A histidine on one of the target's helices sits amid the site, met in the starting design by the third loops of both antibody chains. The target is a FIMAH domain-containing protein from Bacillaceae, possibly just one domain of it, and the binder is an antibody Fv.

Target: MQSLVDKFYDKGAIENEEAFNALTIHLTSISHFEDEAARDKVVKHANGFKNLLNHYQSEEWITEEAYDSLMLQANLLIEKWQS

Starting design: VH: QVQLVQSGAEVKKPGASVKVSCKASGYTFTKHDISWVRQAPGQGLEWMGVINPRDDTDYAQKLQGRVTMTTDTSTSTAYMELRSLRSDDTAVYYCARVKLSDGGVWGQGTTVTVSS VL: DIQMTQSPSSLSASVGDRVTITCRASEDVLSDLSWYQQKPGKAPKLLIYAASNLATGVPSRFSGSGSGTDFTLTISSLQPEDFATYYCQQMFAGETFGQGTKLEIK

Predicted complex (target, then binder):
């Protein structure tokens, strides 16, 4: 997921550095809890990432393509860890 | 231009249910989350839950099992139902469209009074 | 749910004073923290989003700082119109509010 965020920022699909940094911080947090196999924390932080994507779409700080792609990956991550 | 209009005041007895509506206009309803917040008389703001455009919900732990949030996209309307009412559920209930840079848009509030 | 604890619960200050209100989260909320101002009978008004970003139309005397679990709202020179109740809200997991800080101008 971090490589997608990097790619979209480089293309300008994530409009500003604030949005890029915030998304990166969330993904770093998710990765930390994945390494610990902390299921509840992974799901909680992935939902936090989705909340952030919704806000950035509202602000038009990310493109619809970036929103759709990252939202799909976040939902797949949640599905992976919820059982 | 962006507007959230809530249903009118309600008076209920303990044990009843209430369903508050929140009709949106002036924006693309399916692009934004709707948050529900209540405020008891003289008290602070209490987050109740949020429903996203795909009808995924996240409820406050205190209300889990008593609250249901839904939407009807054909009428651009969000609903919040609170069951098994108690006197401490007396509050003003707000819907809000969440948006970072301007604080979003808040409904006018719906007063729910629970008394015997 | 993430608990948000504000300090102080109320305070009195004079016009021109520097006022500091703090907010502590029960767990790490990264920088996903907003500050609101509410006057009696009105819906809350956003002041700060993402811990430190000033919302549109908010005077520059308001500022926010912090990350993780500890956050601060500062009013650098208190004005008469700043008499209100202030709330923090985490936006990380759920959207829970602090209990509020009532600011009275003396």
């Amino acid at each position: 997921m971090q490589s997608l965020v990097d790619k979209f920022y480089d293309k300008g699909a994530i409009e500003n550095e604030e949005a890029f940094n915030a998304l990166t911080i969330h993904l770093t947090s998710i990765s930390h809890f994945e390494d610990e196999a902390a299921r509840d924390k992974v799901v909680k932080h992935a939902n936090g990432f989705k909340n952030l994507l919704n806000h950035y779409q509202s602000e038009e700080w990310i493109t619809e393509e970036a929103y759709d792609s990252l939202m799909l990956q976040a939902n797949l991550l949640i599905e992976k860890w919820q059982s | 231009q962006v507007q959230l209009v809530q249903s009118g005041a309600e008076v209920k007895k303990p044990g009843a249910s209430v369903k508050v509506s929140c009709k949106a206009s002036g924006y693309t309803f399916t692009k934004h989350d709707i948050s529900w917040v209540r405020q008891a008389p003289g008290q602070g703001l209490e987050w109740m839950g949020v429903i996203n455009p795909r009808d995924d919900t996240d409820y406050a732990q205190k209300l889990q099992g008593r609250v249901t949030m839904t939407t009807d996209t054909s009428t651009s309307t969000a609903y919040m139902e609170l069951r098994s009412l108690r006197s401490d559920d007396t509050a003003v209930y707000y819907c809000a469209r969440v948006k970072l840079s301007d604080g979003g848009v808040w409904g006018q509030g719906t007063t729910v009074t629970v008394s015997s | 749910d993430i608990q948000m604890t504000q300090s102080p619960s109320s305070l009195s200050a004079s016009v021109g004073d520097r006022v500091t209100i703090t907010c502590r989260a029960s767990e790490d909320v990264l920088s996903d923290l907003s500050w609101y101002q509410q006057k009696p009978g009105k819906a809350p008004k956003l002041l700060i989003y993402a811990a430190s970003n000033l919302a549109t139309g908010v005077p520059s005397r308001f500022s926010g700082s912090g990350s993780g679990t500890d956050f601060t709202l500062t009013i650098s020179s208190l004005q008469p119109e700043d008499f209100a109740t202030y709330y923090c809200q985490q936006m990380f997991a759920g959207e829970t509010f602090g209990q509020g800080t009532k600011l009275e101008i003396k």

Numbering runs sequentially along each chain. Structures and mutation effects alike come from computer prediction, with nothing measured. Each candidate is made from the parent, the best design so far, and compared with it.

## Candidate 1: light-chain A93D

Light-chain A93, in CDR-L3, has no steady contact with the target. Computationally, the binder carrying A93D compares favorably with the parent and replaces it. The aspartate packs against target K44 and forms a salt bridge with it, so the gain probably comes from placing an acid beside this lysine.

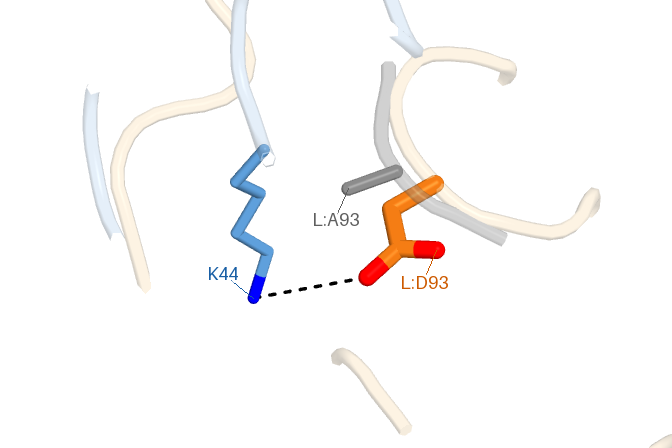
Light-chain A93D beside target K44, with the old side chain gray, the new one orange and the target blue. Only one of the repeated predictions is pictured each time, with dashes for its possible hydrogen bonds; the discussion ignores those that don't recur across predictions.

## Candidate 2: heavy-chain S101T + light-chain S31R + Y49G

Heavy-chain S101 hydrogen-bonds to target E59, light-chain S31 has no steady partner, and light-chain Y49 rests on target W61. Predicted binding is essentially unchanged, and the parent stays. T101 only grazes E59 and W61, G49 loses contact, and R31 reaches target I25. Gains and losses may cancel.

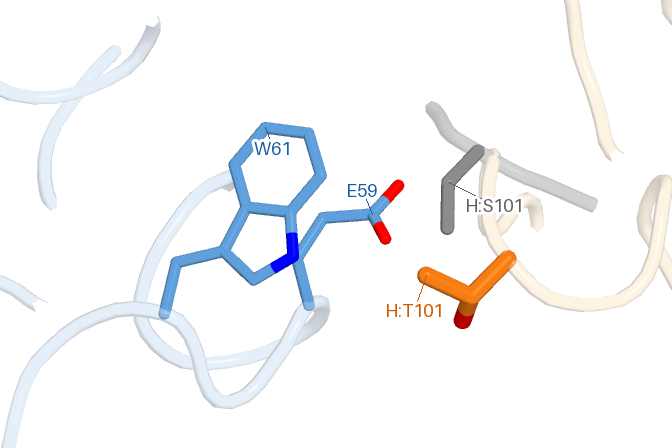
Heavy-chain S101T with target E59 and W61.

## Candidate 3: heavy-chain D33L + light-chain E95Y

Heavy-chain D33 and light-chain E95 just brush target N54 and H55, respectively. The variant is predicted to bind far more tightly and becomes the parent. L33 packs on N54, while Y95 packs on target N51 and H55 and hydrogen-bonds to N51. Replacing two poorly engaged acids with side chains that cover the helix likely helps, though their shares are not separated here.

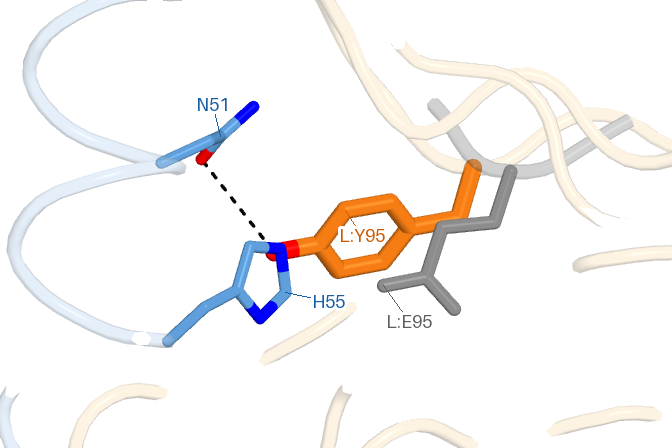
Light-chain E95Y with target N51 and H55.

## Candidate 4: light-chain Y95L

Light-chain Y95 lies against target N51 and H55, hydrogen-bonding to the former. With Y95L, predicted affinity falls, so the tyrosine stays. Leucine scarcely reaches H55, and the backbone hydrogen bond from light-chain M91 to N51 also disappears. Hydrophobicity alone seems insufficient where tyrosine offers both a ring and a hydroxyl.

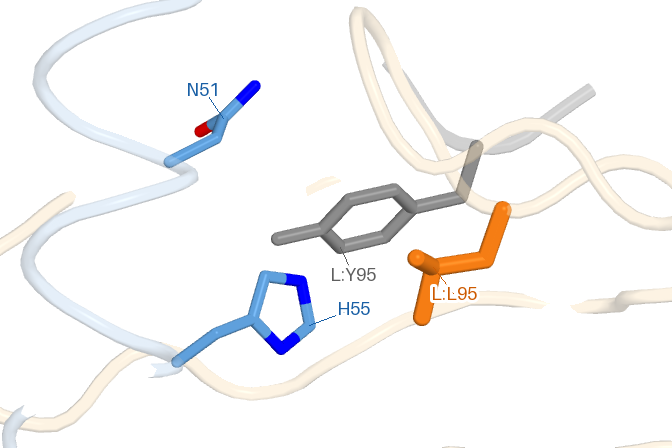
Light-chain Y95L with target N51 and H55.

## Candidate 5: heavy-chain L100F

Heavy-chain L100, in CDR-H3, packs on target H55 and E59 and makes a backbone hydrogen bond to E59. Computed binding favors L100F, which is carried forward. Phenylalanine keeps the same partners, and heavy-chain V98 gains contact with H55. The ring may fill the space better, but the contacts say little more.

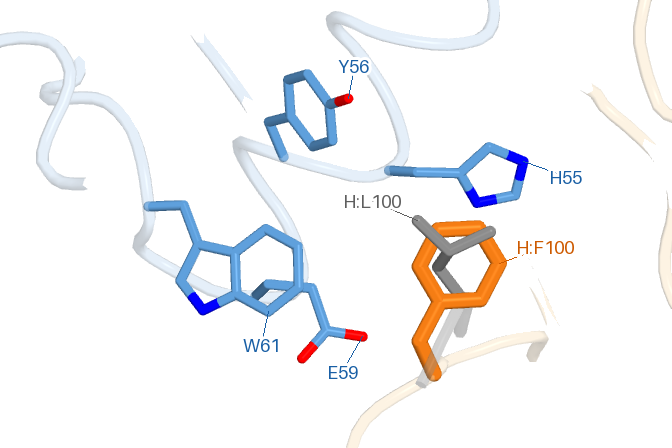
Heavy-chain L100F among target H55, Y56, E59 and W61.

## Candidate 6: light-chain E27F

Light-chain E27 forms salt bridges with target K41 and K44. Modelled binding of E27F is about the same, so the parent remains. The ring lies against both lysines and target H45. A lysine has a long hydrocarbon stem, and packing there may offset the lost charge pairs.

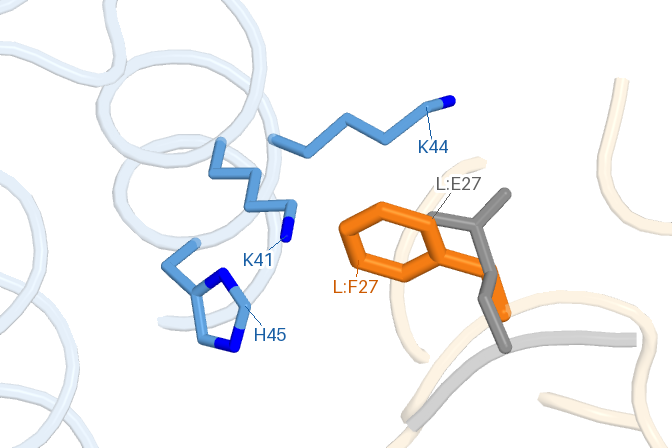
Light-chain E27F with target K41, K44 and H45.

## Candidate 7: light-chain D93W

In the parent, light-chain D93 packs on target K44. D93W is predicted to bind more loosely and is dropped. Tryptophan still touches K44 and adds target N47, but the extra surface apparently cannot replace a negative charge near the lysine.

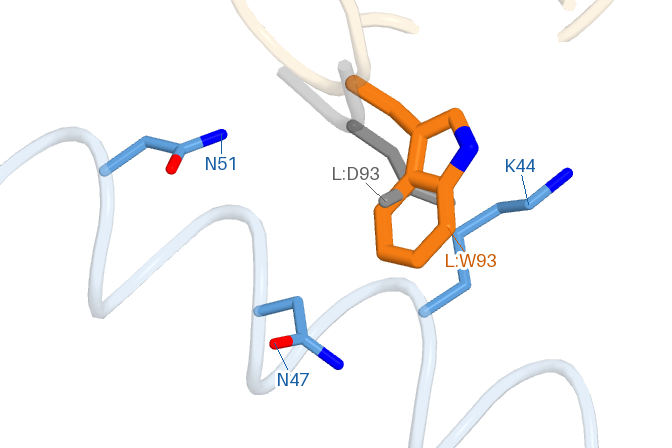
Light-chain D93W near target K44, N47 and N51.

## Candidate 8: light-chain D32F

Light-chain D32, in CDR-L1, hydrogen-bonds to target H26. D32F brings a large loss of predicted affinity and is discarded. The ring packs on target L52 and H55 instead, while light-chain L30 loses H26 and heavy-chain V98 loses H55. A bulky group unable to make the hydrogen bond probably unsettles its neighbors as well.

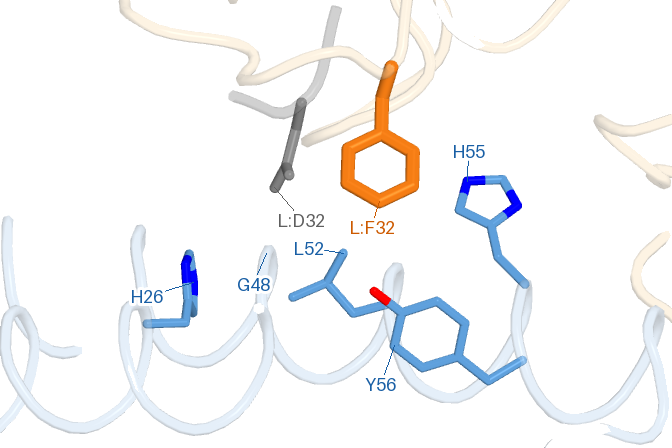
Light-chain D32F among target H26, G48, L52, H55 and Y56.

## Candidate 9: heavy-chain K99E

Heavy-chain K99 forms a salt bridge with target E59. Computationally, K99E compares unfavorably with the parent, which stays. The new glutamate sits close to E59, as does heavy-chain D102, so repulsion among acids is the likely cause.

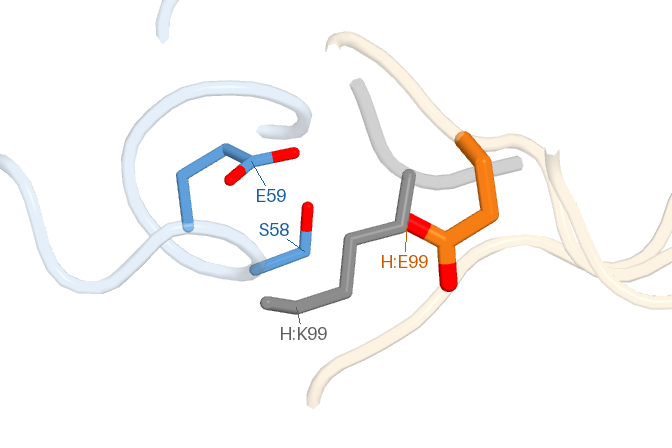
Heavy-chain K99E with target S58 and E59.

## Candidate 10: light-chain F92V

Light-chain F92 packs on target H26, K44, H45 and G48, and its backbone hydrogen-bonds to target N51. Predicted binding improves with F92V, making it the parent. Valine packs only on H45 but forms a backbone-to-backbone hydrogen bond with G48. Glycine leaves the helix backbone accessible, and removing the ring may let the loop settle closer.

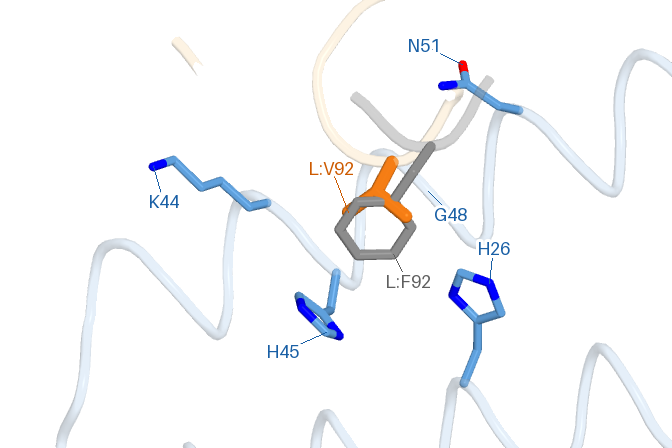
Light-chain F92V among target H26, K44, H45, G48 and N51.

## Candidate 11: heavy-chain H32L + L33S + light-chain D28N

Heavy-chain H32 hydrogen-bonds to target S58, heavy-chain L33 packs on target N54 and H55, and light-chain D28 meets target H45. This variant is expected to bind more loosely and is set aside. L32 has no steady contact, S33 hardly touches the target, and N28 keeps a backbone hydrogen bond to H45 without the packing. Any of these losses could be responsible.

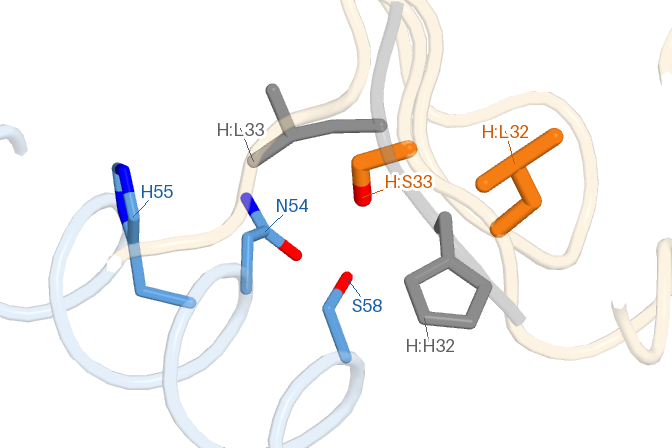
Heavy-chain H32L + L33S with target N54, H55 and S58.

## Candidate 12: light-chain G94V

Light-chain G94 only skims target N51. With G94V, computed affinity drops sharply, and the glycine is retained. Valine makes no steady contact, so local contacts do not explain the result. CDR-L3 may need a backbone shape that glycine allows and a branched side chain resists.

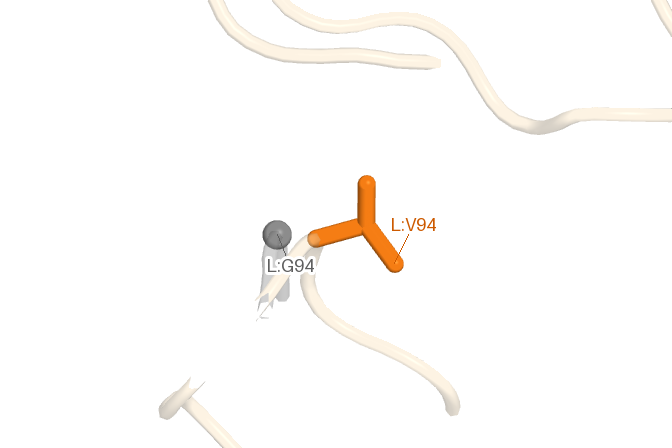
Light-chain G94V, with no target residue close enough to draw.

## Candidate 13: heavy-chain S101R

Heavy-chain S101 hydrogen-bonds to target E59 through both backbone and side chain. Computationally, S101R binds comparably to the parent, which remains. Arginine gives up those bonds for a salt bridge with target E18 and packing on target W61, apparently an even exchange.

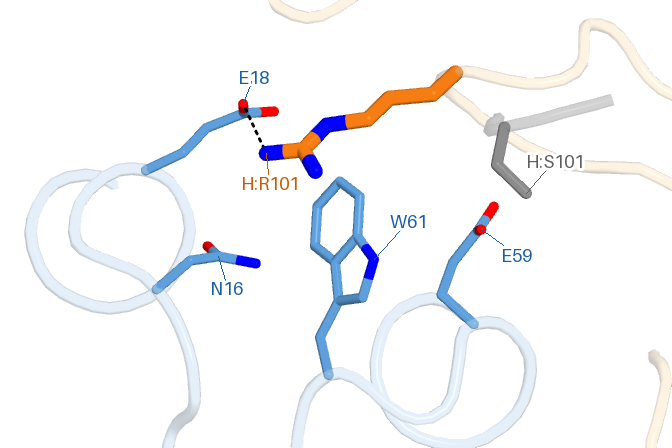
Heavy-chain S101R near target N16, E18, E59 and W61.

## Candidate 14: heavy-chain V98I + light-chain A55V + V92L

Heavy-chain V98 packs on target H55, light-chain A55 has no steady contact, and light-chain V92 meets target H45 and the G48 backbone. Predicted binding improves, and all three mutations are kept. I98 still touches H55, and V55 stays clear of the target. L92 preserves the backbone bond and adds packing on G48, while light-chain Y49 gains target E18. A snugger fit is plausible, but no single mutation can be credited.

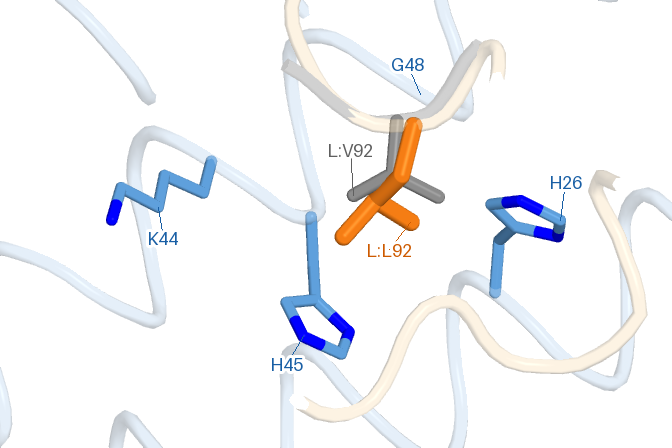
Light-chain V92L with target H26, K44, H45 and G48.

## Candidate 15: heavy-chain F100W + light-chain D32R + D93W

Heavy-chain F100 packs on target H55, Y56 and W61. Light-chain D32 hydrogen-bonds to target H26, and light-chain D93 contacts target K44 and N47. The variant is predicted to bind more loosely and is not adopted. W100 and R32 both reach target L52, R32 keeps the H26 bond, and W93 contacts K44 and target H45. Light-chain E27 loses its salt bridge to K44. D93W was unfavorable alone and may contribute again, leaving the other two unresolved.

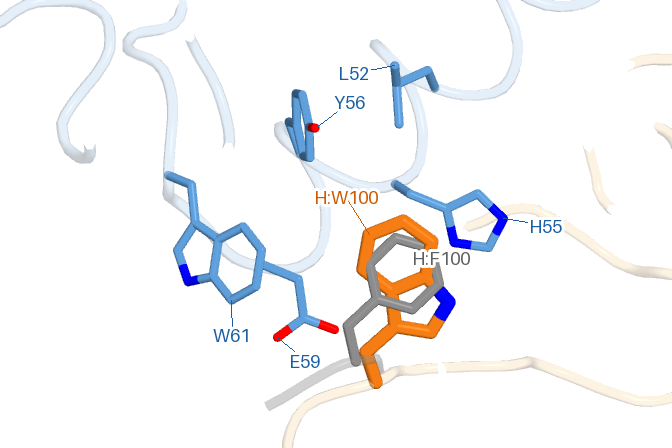
Heavy-chain F100W among target L52, H55, Y56, E59 and W61.

## The resulting design

Candidate 14 is the best overall, with a confidently modelled interface and far better predicted binding than the start. It carries heavy-chain D33L + V98I + L100F and light-chain A55V + F92L + A93D + E95Y.

Final design: VH: QVQLVQSGAEVKKPGASVKVSCKASGYTFTKHLISWVRQAPGQGLEWMGVINPRDDTDYAQKLQGRVTMTTDTSTSTAYMELRSLRSDDTAVYYCARIKFSDGGVWGQGTTVTVSS VL: DIQMTQSPSSLSASVGDRVTITCRASEDVLSDLSWYQQKPGKAPKLLIYAASNLVTGVPSRFSGSGSGTDFTLTISSLQPEDFATYYCQQMLDGYTFGQGTKLEIK

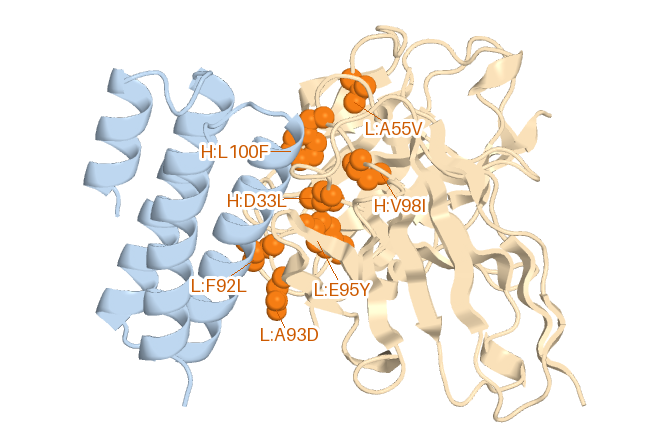
The final complex, with the target pale blue, the binder pale orange and side chains that differ from the start as orange spheres.

## What the target wants

The predictions favor covering target N51, N54 and H55 with hydrophobic and aromatic side chains. Light-chain Y95 and heavy-chain F100 have individual support, while heavy-chain L33 and I98 were adopted only in combinations. Near target G48, they favor a modest aliphatic residue at light-chain 92 and glycine at light-chain 94.

Around this core, they favor aspartate at light-chain 32 for target H26, aspartate at light-chain 93 for target K44, and lysine over glutamate at heavy-chain 99 beside target E59. Light-chain 27 and heavy-chain 101 appear more tolerant. The changes to avoid are an acid facing E59, leucine in place of light-chain Y95, valine at light-chain 94, and the bulky rings tried at light-chain 32 and 93, even though those rings find new contacts.